# Reviewing a minibinder interface with Fulvivirga RaiA

An exposed phenylalanine on a β-strand marks this site on the ribosome-associated translation inhibitor RaiA from Fulvivirga. The starting 91-residue minibinder was modelled with its third strand alongside that strand and its first helix across the target's sheet.

Target sequence: MKTDIQTVGFTANQELLDFVDDRLKHLTKLDDQITGVDVYLKTVYNDHDETKVCEIKVFLPGPTLFAEFQSESFRESIMEVVDKLKRQIKKRKDIQQEKR

Starting binder: MPFRFILDRVRNDDGSTFTVSNAAGEPIFTTFVADDEDPGRALRAGLREFLGDPDRAYPDDPALRAAARAAYERVARLARSMDANEREYVQ

Predicted complex (target, then binder):
């Protein structure tokens, strides 16, 4: 499985990159058809506020899965995005079982 | 062709999964939106990531930039209003 992590507007330290890698393992355990994952970590400024955005694309047969979330911390945003993707992966598997 | 999409909504336990496809029916992306979230914001984010930010894609063509923005907004509005387990054609 190929994993790509891109950052925009900041430099991620190794601890954050390790956290992303650890969270992505939760996805790969759910479905062995996943061929790749693209992670985008961004800082976005709105008025005087800075928000931390996580966007993840999961590549597998069929439509690409996508989730995003923004919050005050990258860790929270990453956790929420991974949770959203888990729900999509589980639903996709339910649909595959129904087509059997 | 300009900015035509097919939008599908499938109900999940505590939210909905939306799939955006091009006019030919080829899926571009799928995203989950929880019941307490704005599906319009989520769909706009996905469209920007997969098809581009209109402001950056068409810097010298205000009409095309406006048309792309309007199309993304039509998808967002429809995502907020469509019934569960429906398909809608965004014109």
């Amino acid at each position: 499985m190929k994993t790509d992590i891109q950052t925009v507007g900041f430099t991620a330290n190794q601890e954050l990159l390790d956290f992303v890698d650890d969270r992505l393992k939760h996805l790969t355990k759910l479905d062995d058809q996943i061929t790749g994952v693209d992670v985008y970590l961004k800082t976005v400024y709105n008025d005087h506020d800075e928000t931390k955005v996580c966007e993840i694309k999961v590549f597998l047969p069929g439509p690409t899965l996508f989730a995003e979330f923004q919050s005050e911390s990258f860790r929270e945003s990453i956790m929420e995005v991974v949770d959203k993707l888990k729900r999509q992966i589980k639903k996709r598997k339910d649909i595959q079982q129904e087509k059997r | 062709m300009p900015f035509r999409f097919i939008l599908d909504r499938v109900r999940n336990d505590d939210g909905s999964t939306f799939t955006v496809s091009n006019a030919a029916g080829e899926p571009i992306f799928t995203t989950f939106v929880a019941d307490d979230e704005d599906p319009g914001r989520a769909l706009r984010a996905g469209l920007r990531e997969f098809l581009g930010d209109p402001d950056r894609a068409y810097p010298d063509d205000p009409a095309l930039r406006a048309a792309a923005r309007a199309a993304y907004e039509r998808v967002a509005r429809l995502a907020r209003s469509m019934d569960a387990n429906e398909r809608e054609y965004v014109q």

Every structure here was computed, and every effect came from comparing predicted interfaces rather than from measurement.

## 1. Asn12Glu + Thr30Ser

Binder Asn12, on strand 1, rested against target Lys91. Thr30, on strand 3, touched target Pro63 and Leu65 and paired its backbone with Thr64 and Phe66. The mutant was predicted to bind far more tightly and became the working design. Ser30 kept the pairing but lost Leu65, Glu12 grazed Lys91, and binder Ile28 gained backbone pairing with Thr64. Longer pairing or an acid near the target's basic helix could explain the gain.

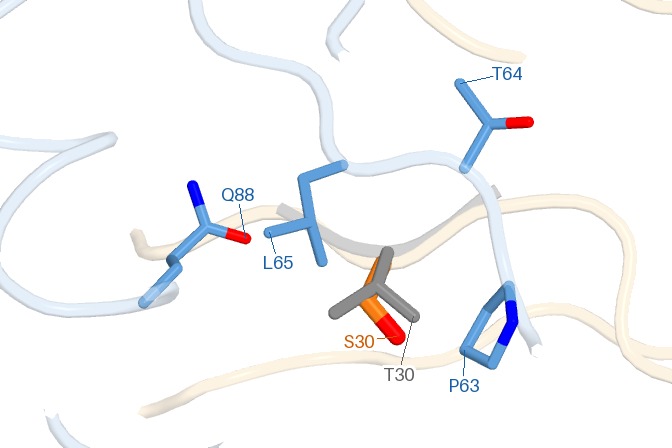
Thr30Ser, old side chain gray and new orange, with target Pro63, Thr64, Leu65 and Gln88 in blue. Only one of the repeated predictions is pictured each time, with dashes for its possible hydrogen bonds; only those that persist from model to model count as bonds in the text.

## 2. Phe29Val

Binder Phe29, on strand 3, lay against target Phe66. When valine was introduced, the predicted complex was far weaker. The binder could not be placed reliably, suggesting that the large ring helped seat the strand.

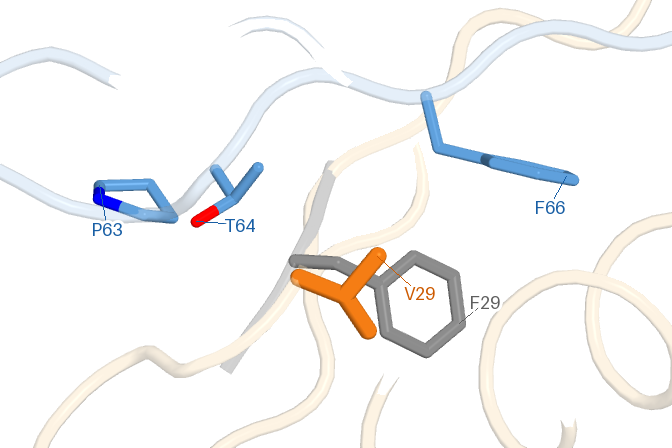
Phe29Val with target Pro63, Thr64 and Phe66.

## 3. Phe50Asn

Binder Phe50, on helix 1, covered target Lys57, Thr64 and Phe66. Benchmarked against the working design, the mutant ranked higher for predicted binding and was kept. Asn50 only brushed those residues, while binder Phe29 gained contact with Thr64. A smaller, polar side chain may have fitted this partly polar patch more comfortably.

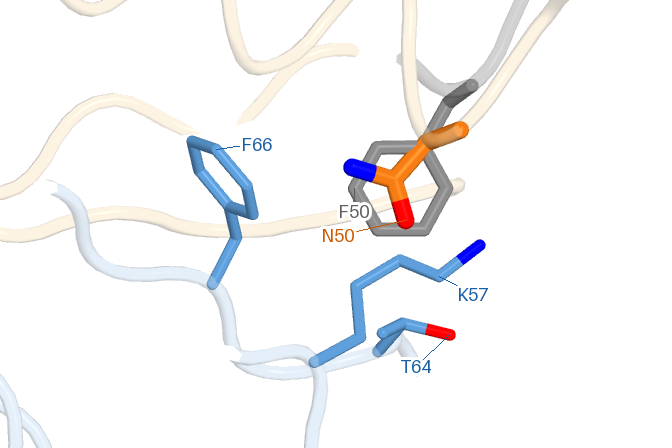
Phe50Asn with target Lys57, Thor64 and Phe66.

## 4. Phe29Ile + Arg41Leu

Binder Phe29 now touched target Thr64, while Arg41, on helix 1, formed a salt bridge with Glu68 and touched Gln70. Carrying both changes, the binder was expected to be far weaker than the working design. Ile29 skimmed Pro63 and Thor64, and Leu41 found no steady partner. Losing the ring, the bridge or both probably mattered.

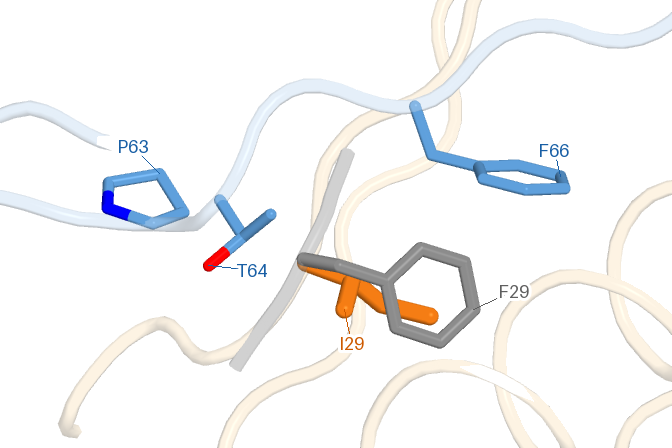
Phe29Ile with target Pro63, Thor64 and Phe66.

## 5. Glu12Asp + Glu49Phe

Binder Glu12 now bridged to target Arg87. Glu49, on helix 1, bridged to target Lys42, lay against Phe66 and the like-charged Glu55, and made a backbone hydrogen bond to Lys57. The changes appeared to have little effect on predicted binding and were dropped. Asp12 lost its bridge, while Phe49 gave up Lys42 and added Asp38, Tyr40 and Ile56. Broader packing may have offset the lost charge pairs.

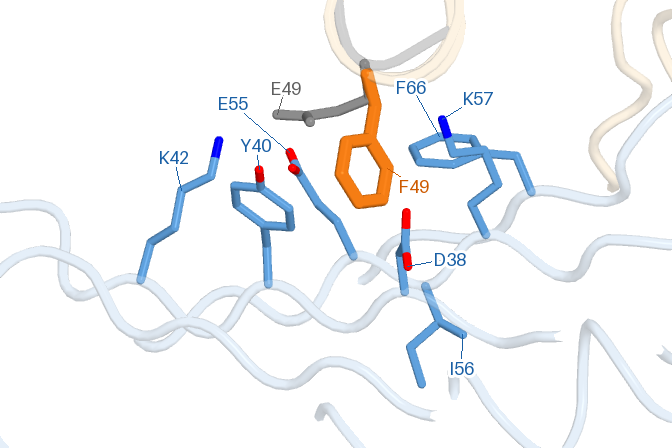
Glu49Phe with target Asp38, Tyr40, Lys42, Glu55, Ile56, Lys57 and Phe66.

## 6. Val10Glu + Ser30Thr

Binder Val10, on strand 1, had no steady partner, and Ser30 paired with target Thor64 and Phe66. The sequence containing both changes was predicted to bind more tightly and became the working design. Glu10 bridged to target Lys91, while Thr30 and the backbone of binder Thr31 hydrogen-bonded to Gln88. The new charge pair plausibly helped, though neither change was tested alone.

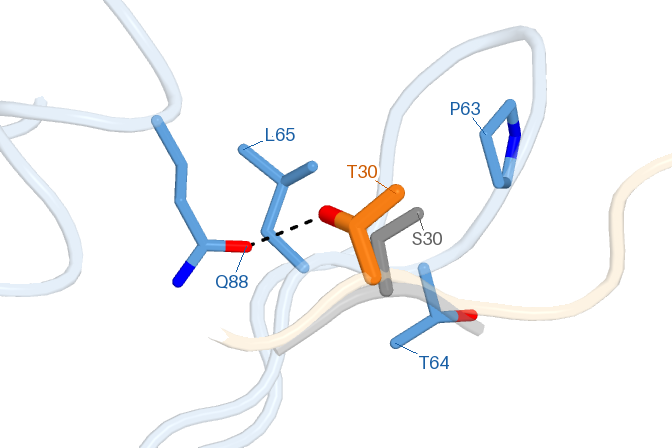
Ser30Thr with target Pro63, Thr64, Leu65 and Gln88.

## 7. Asp14Glu

Binder Asp14 reached from a loop to bridge with target Arg87. With glutamate introduced, the modelled complex was about as tight, so aspartate stayed. The bridge survived, suggesting that either length of acid could serve.

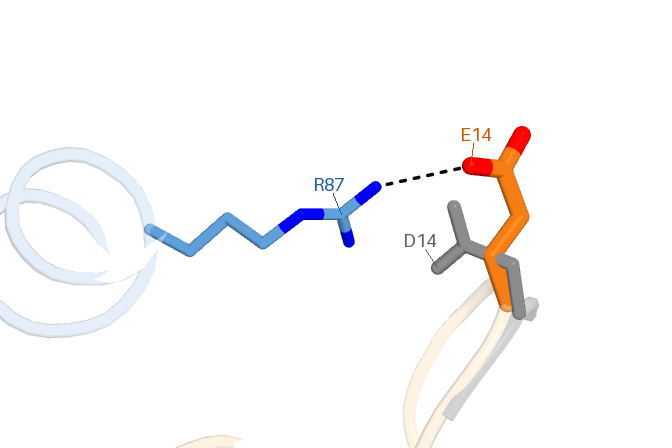
Asp14Glu with target Arg87.

## 8. Pro27Val + Thr30Phe

Binder Pro27, in the loop before strand 3, leaned on target Pro63, while Thr30 bonded to Thr64, Phe66 and Gln88. Against the working design, this mutant ranked far lower for predicted binding. No dependable pose emerged. A ring at position 30 may have crowded the paired strands, or losing proline may have loosened the loop.

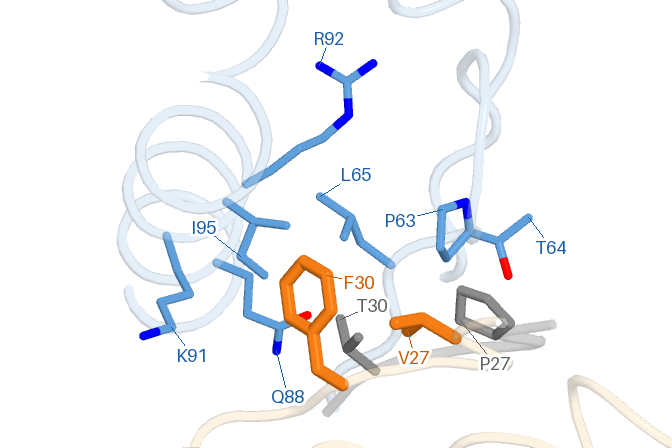
Pro27Val + Thr30Phe with target Pro63, Thr64, Leu65, Gln88, Lys91, Arg92 and Ile95.

## 9. Glu10Phe + Glu12Asp + Thr17Ser

Binder Glu10 and Glu12 now bridged to target Lys91, which Thr17, on strand 2, grazed. With these changes, the binder was expected to be weaker than the working design. Phe10 and Ser17 made no lasting contact, Asp12 switched to Arg87, and the bonds to Gln88 disappeared. Leaving Lys91 without its acidic partners was a likely cost.

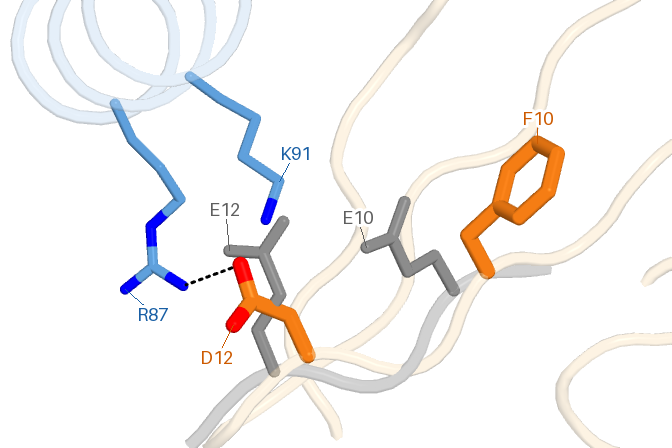
Glu10Phe + Glu12Asp with target Arg87 and Lys91.

## 10. Glu37Gln

Binder Glu37, in a loop, touched target Phe69 and bridged to Lys84. The change appeared to leave predicted binding about the same and was not kept. Gln37 still touched Phe69 and hydrogen-bonded to Lys84, so a neutral polar partner seemed sufficient.

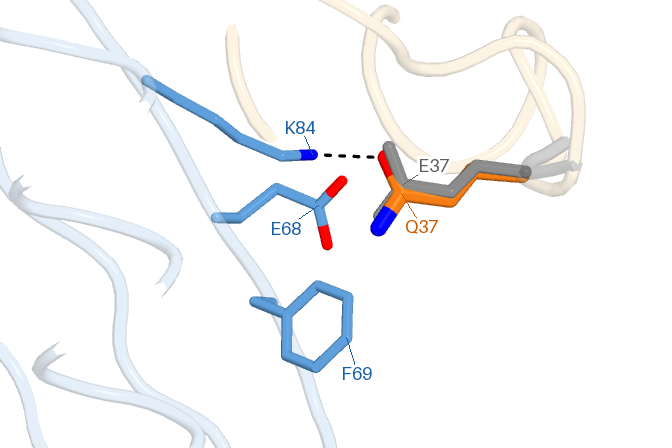
Glu37Gln with target Glu68, Phe69 and Lys84.

## 11. Ile28Val + Ala42Glu + Glu49His

Binder Ile28 paired with target Thor64, Ala42 on helix 1 brushed Phe66 and Glu68, and Glu49 bridged to Lys42 beside Glu55. The mutant was predicted to bind with roughly unchanged tightness and was set aside. Val28 preserved the pairing. Glu42 bridged to Lys84 but sat near the like-charged Glu68, while His49 traded Lys42 for Tyr40 contact and a hydrogen bond to Glu55. Gains and losses may have cancelled.

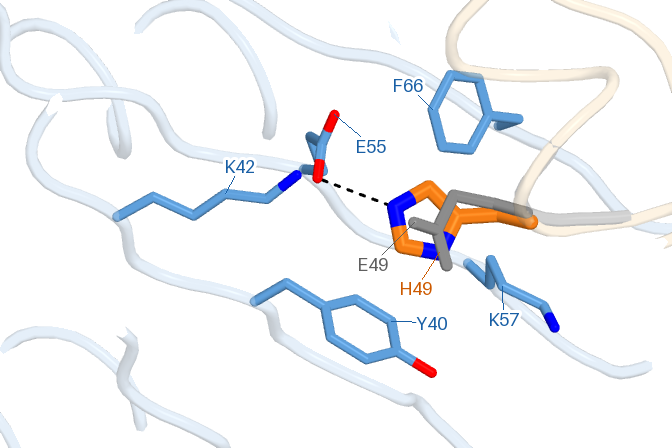
Glu49His with target Tyr40, Lys42, Glu55, Lys57 and Phe66.

## 12. Glu12Gln + Pro27Asp

Binder Glu12 bridged to target Lys91, and Pro27 rested on Pro63. When both changes were introduced, the computed complex was weaker. Gln12 only grazed Lys91, while Asp27 still met Pro63. The lost bridge or a more flexible loop could have been responsible.

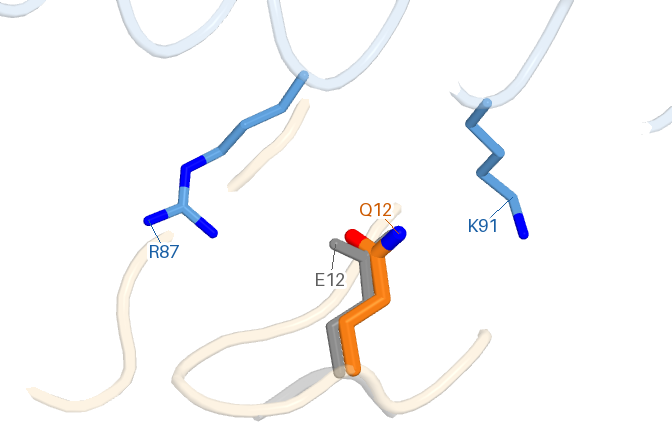
Glu12Gln with target Arg87 and Lys91.

## 13. Asp14Trp + Ala45Phe + Arg48Ile

Binder Asp14 bridged to target Arg87. On helix 1, Ala45 sat against target Phe66, and Arg48 bridged to Glu55 near Lys42. Compared with the working design, the mutant ranked far lower for predicted binding. The pose changed and both bridges vanished, with Trp14 lying along the target's helix, Phe45 on its sheet and Ile48 scarcely reaching Tyr40. The added bulk may have displaced the binder.

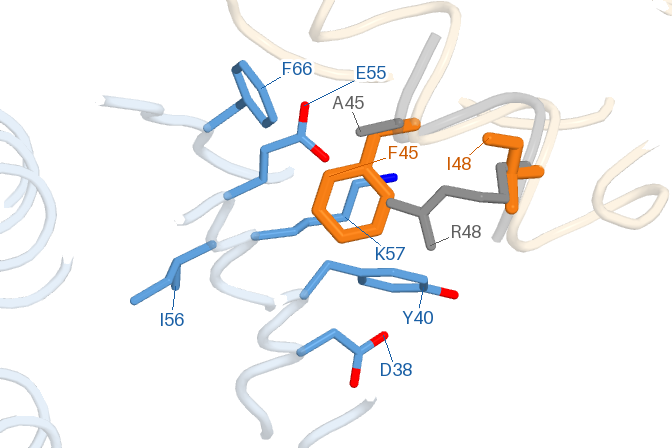
Ala45Phe + Arg48Ile with target Asp38, Tyr40, Glu55, Ile56, Lys57 and Phe66, the old binder overlaid on the new pose.

## 14. Phe32Ser + Glu37Ala + Ala42Leu

Binder Phe32, on strand 3, lay against target Lys84, Arg87 and Gln88. Glu37 met Phe69 and Lys84, and Ala42 brushed Phe66 and Glu68. Carrying these changes, the binder was expected to be far weaker than the working design. Its placement was uncertain. Stripping the ring from the target's helix was one plausible cause, alongside losing the polar partner of Lys84 or crowding position 42.

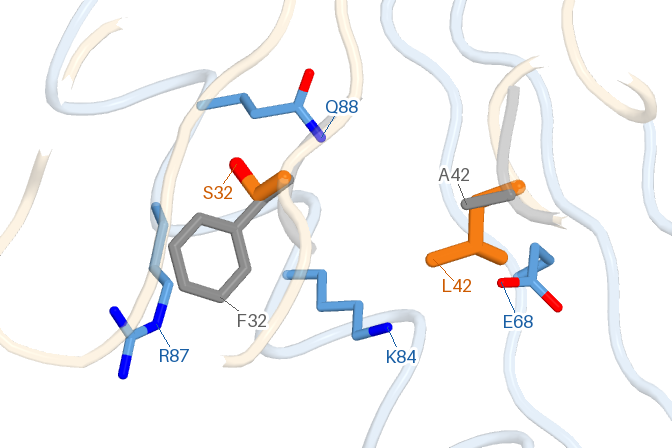
Phe32Ser + Ala42Leu, overlaid on the earlier pose, with target Glu68, Lys84, Arg87 and Gln88.

## 15. Thr30Val

Binder Thr30 paired with target Thor64 and Phe66 and hydrogen-bonded to Gln88. Valine appeared to make little difference to predicted binding, and threonine stayed. Val30 kept the pairing and touched Pro63 and Leu65, but the Gln88 bonds were lost. Packing by a similarly shaped side chain apparently compensated.

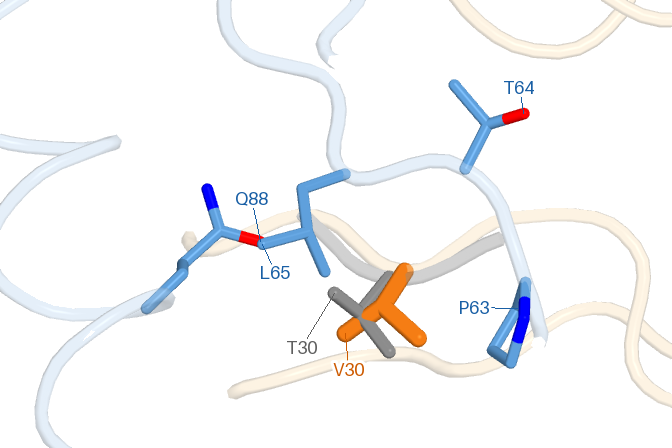
Thr30Val with target Pro63, Thr64, Leu65 and Gln88.

## 16. Pro27Tyr + Arg41Tyr + Gly46Leu

Binder Pro27 touched target Pro63, Arg41 engaged Glu68 and Gln70, and Gly46, on helix 1, skimmed Phe66. The sequence containing these changes was predicted to bind far more loosely. Without a trustworthy pose, contacts could not explain the result. Crowding over Phe66, a lost bridge or an altered loop were all possible.

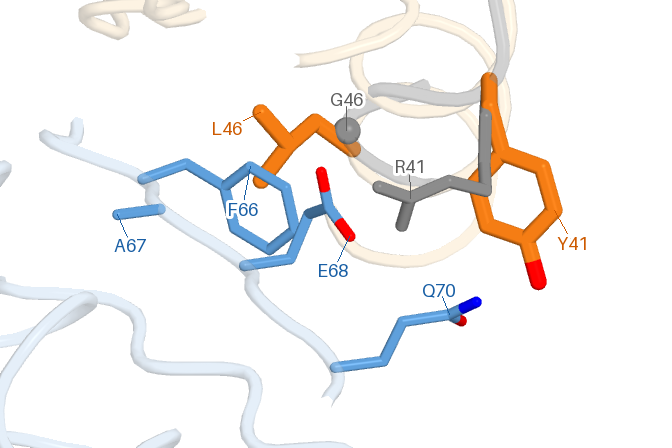
Arg41Tyr + Gly46Leu, overlaid on the earlier pose, with target Phe66, Ala67, Glu68 and Gln70.

## 17. Ala34Gly + Glu37Asp + Glu49Met

Binder Ala34, on strand 3, had no steady partner. Glu37 met target Phe69 and Lys84, and Glu49 bridged to Lys42 beside Glu55. With these changes introduced, the predicted complex was tighter, and the mutant was kept. Gly34 grazed Lys84, Asp37 retained its partners, and Met49 lay on Tyr40 and Phe66. Binder Asn50 also gained a hydrogen bond to Thor64. Replacing repulsion near Glu55 with nonpolar packing may have helped, but no change was isolated.

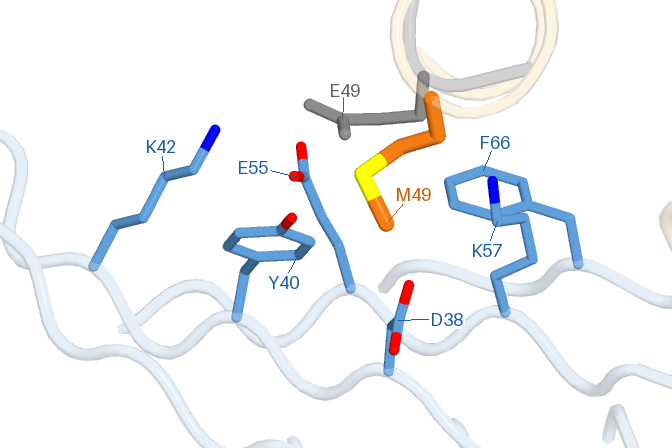
Glu49Met with target Asp38, Tyr40, Lys42, Glu55, Lys57 and Phe66.

## The resulting design

Mutant 17 was the best overall, with a confidently modelled interface and far better predicted binding than the start. Its net changes were Val10Glu + Asn12Glu + Ala34Gly + Glu37Asp + Glu49Met + Phe50Asn.

Final sequence: MPFRFILDREREDDGSTFTVSNAAGEPIFTTFVGDDDDPGRALRAGLRMNLGDPDRAYPDDPALRAAARAAYERVARLARSMDANEREYVQ

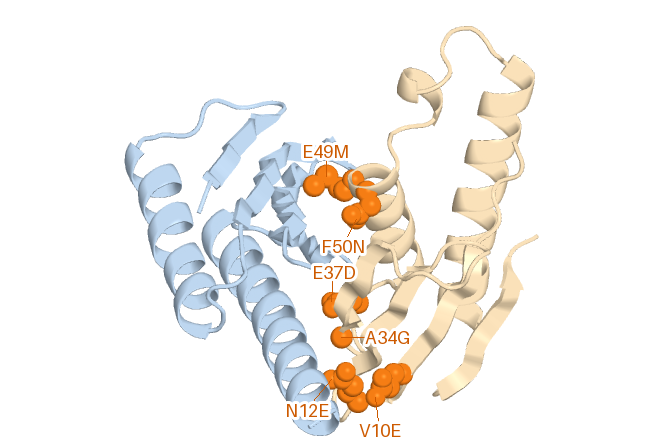
The final complex, target pale blue and binder pale orange, with side chains that differ from the start as orange spheres.

## What this target wants

The predictions favored backbone pairing between binder positions 28 to 30 and target Thr64 and Phe66. Position 30 accepted serine, threonine or valine. The clearest side-chain requirement was binder Phe29, although it made no steady target contact in the final model and may have supported the fold. Evidence for keeping Pro27 and Phe32 came only from combined changes.

Around the strand, the predictions favored complementary charges: binder acids at 10, 12 and 14 facing target Lys91 and Arg87, and arginines at 41 and 48 facing Glu68 and Glu55. Position 37 could meet target Lys84 with an acid or an amide. On the binder's helix, asparagine outperformed phenylalanine at 50, while 49 accepted varied side chains, with methionine in the best design.

The models argued against shrinking binder Phe29 and, less directly, against removing several salt bridges together or adding bulk at 30, 45 and 46, where the binder lay close to the target's Phe66 strand.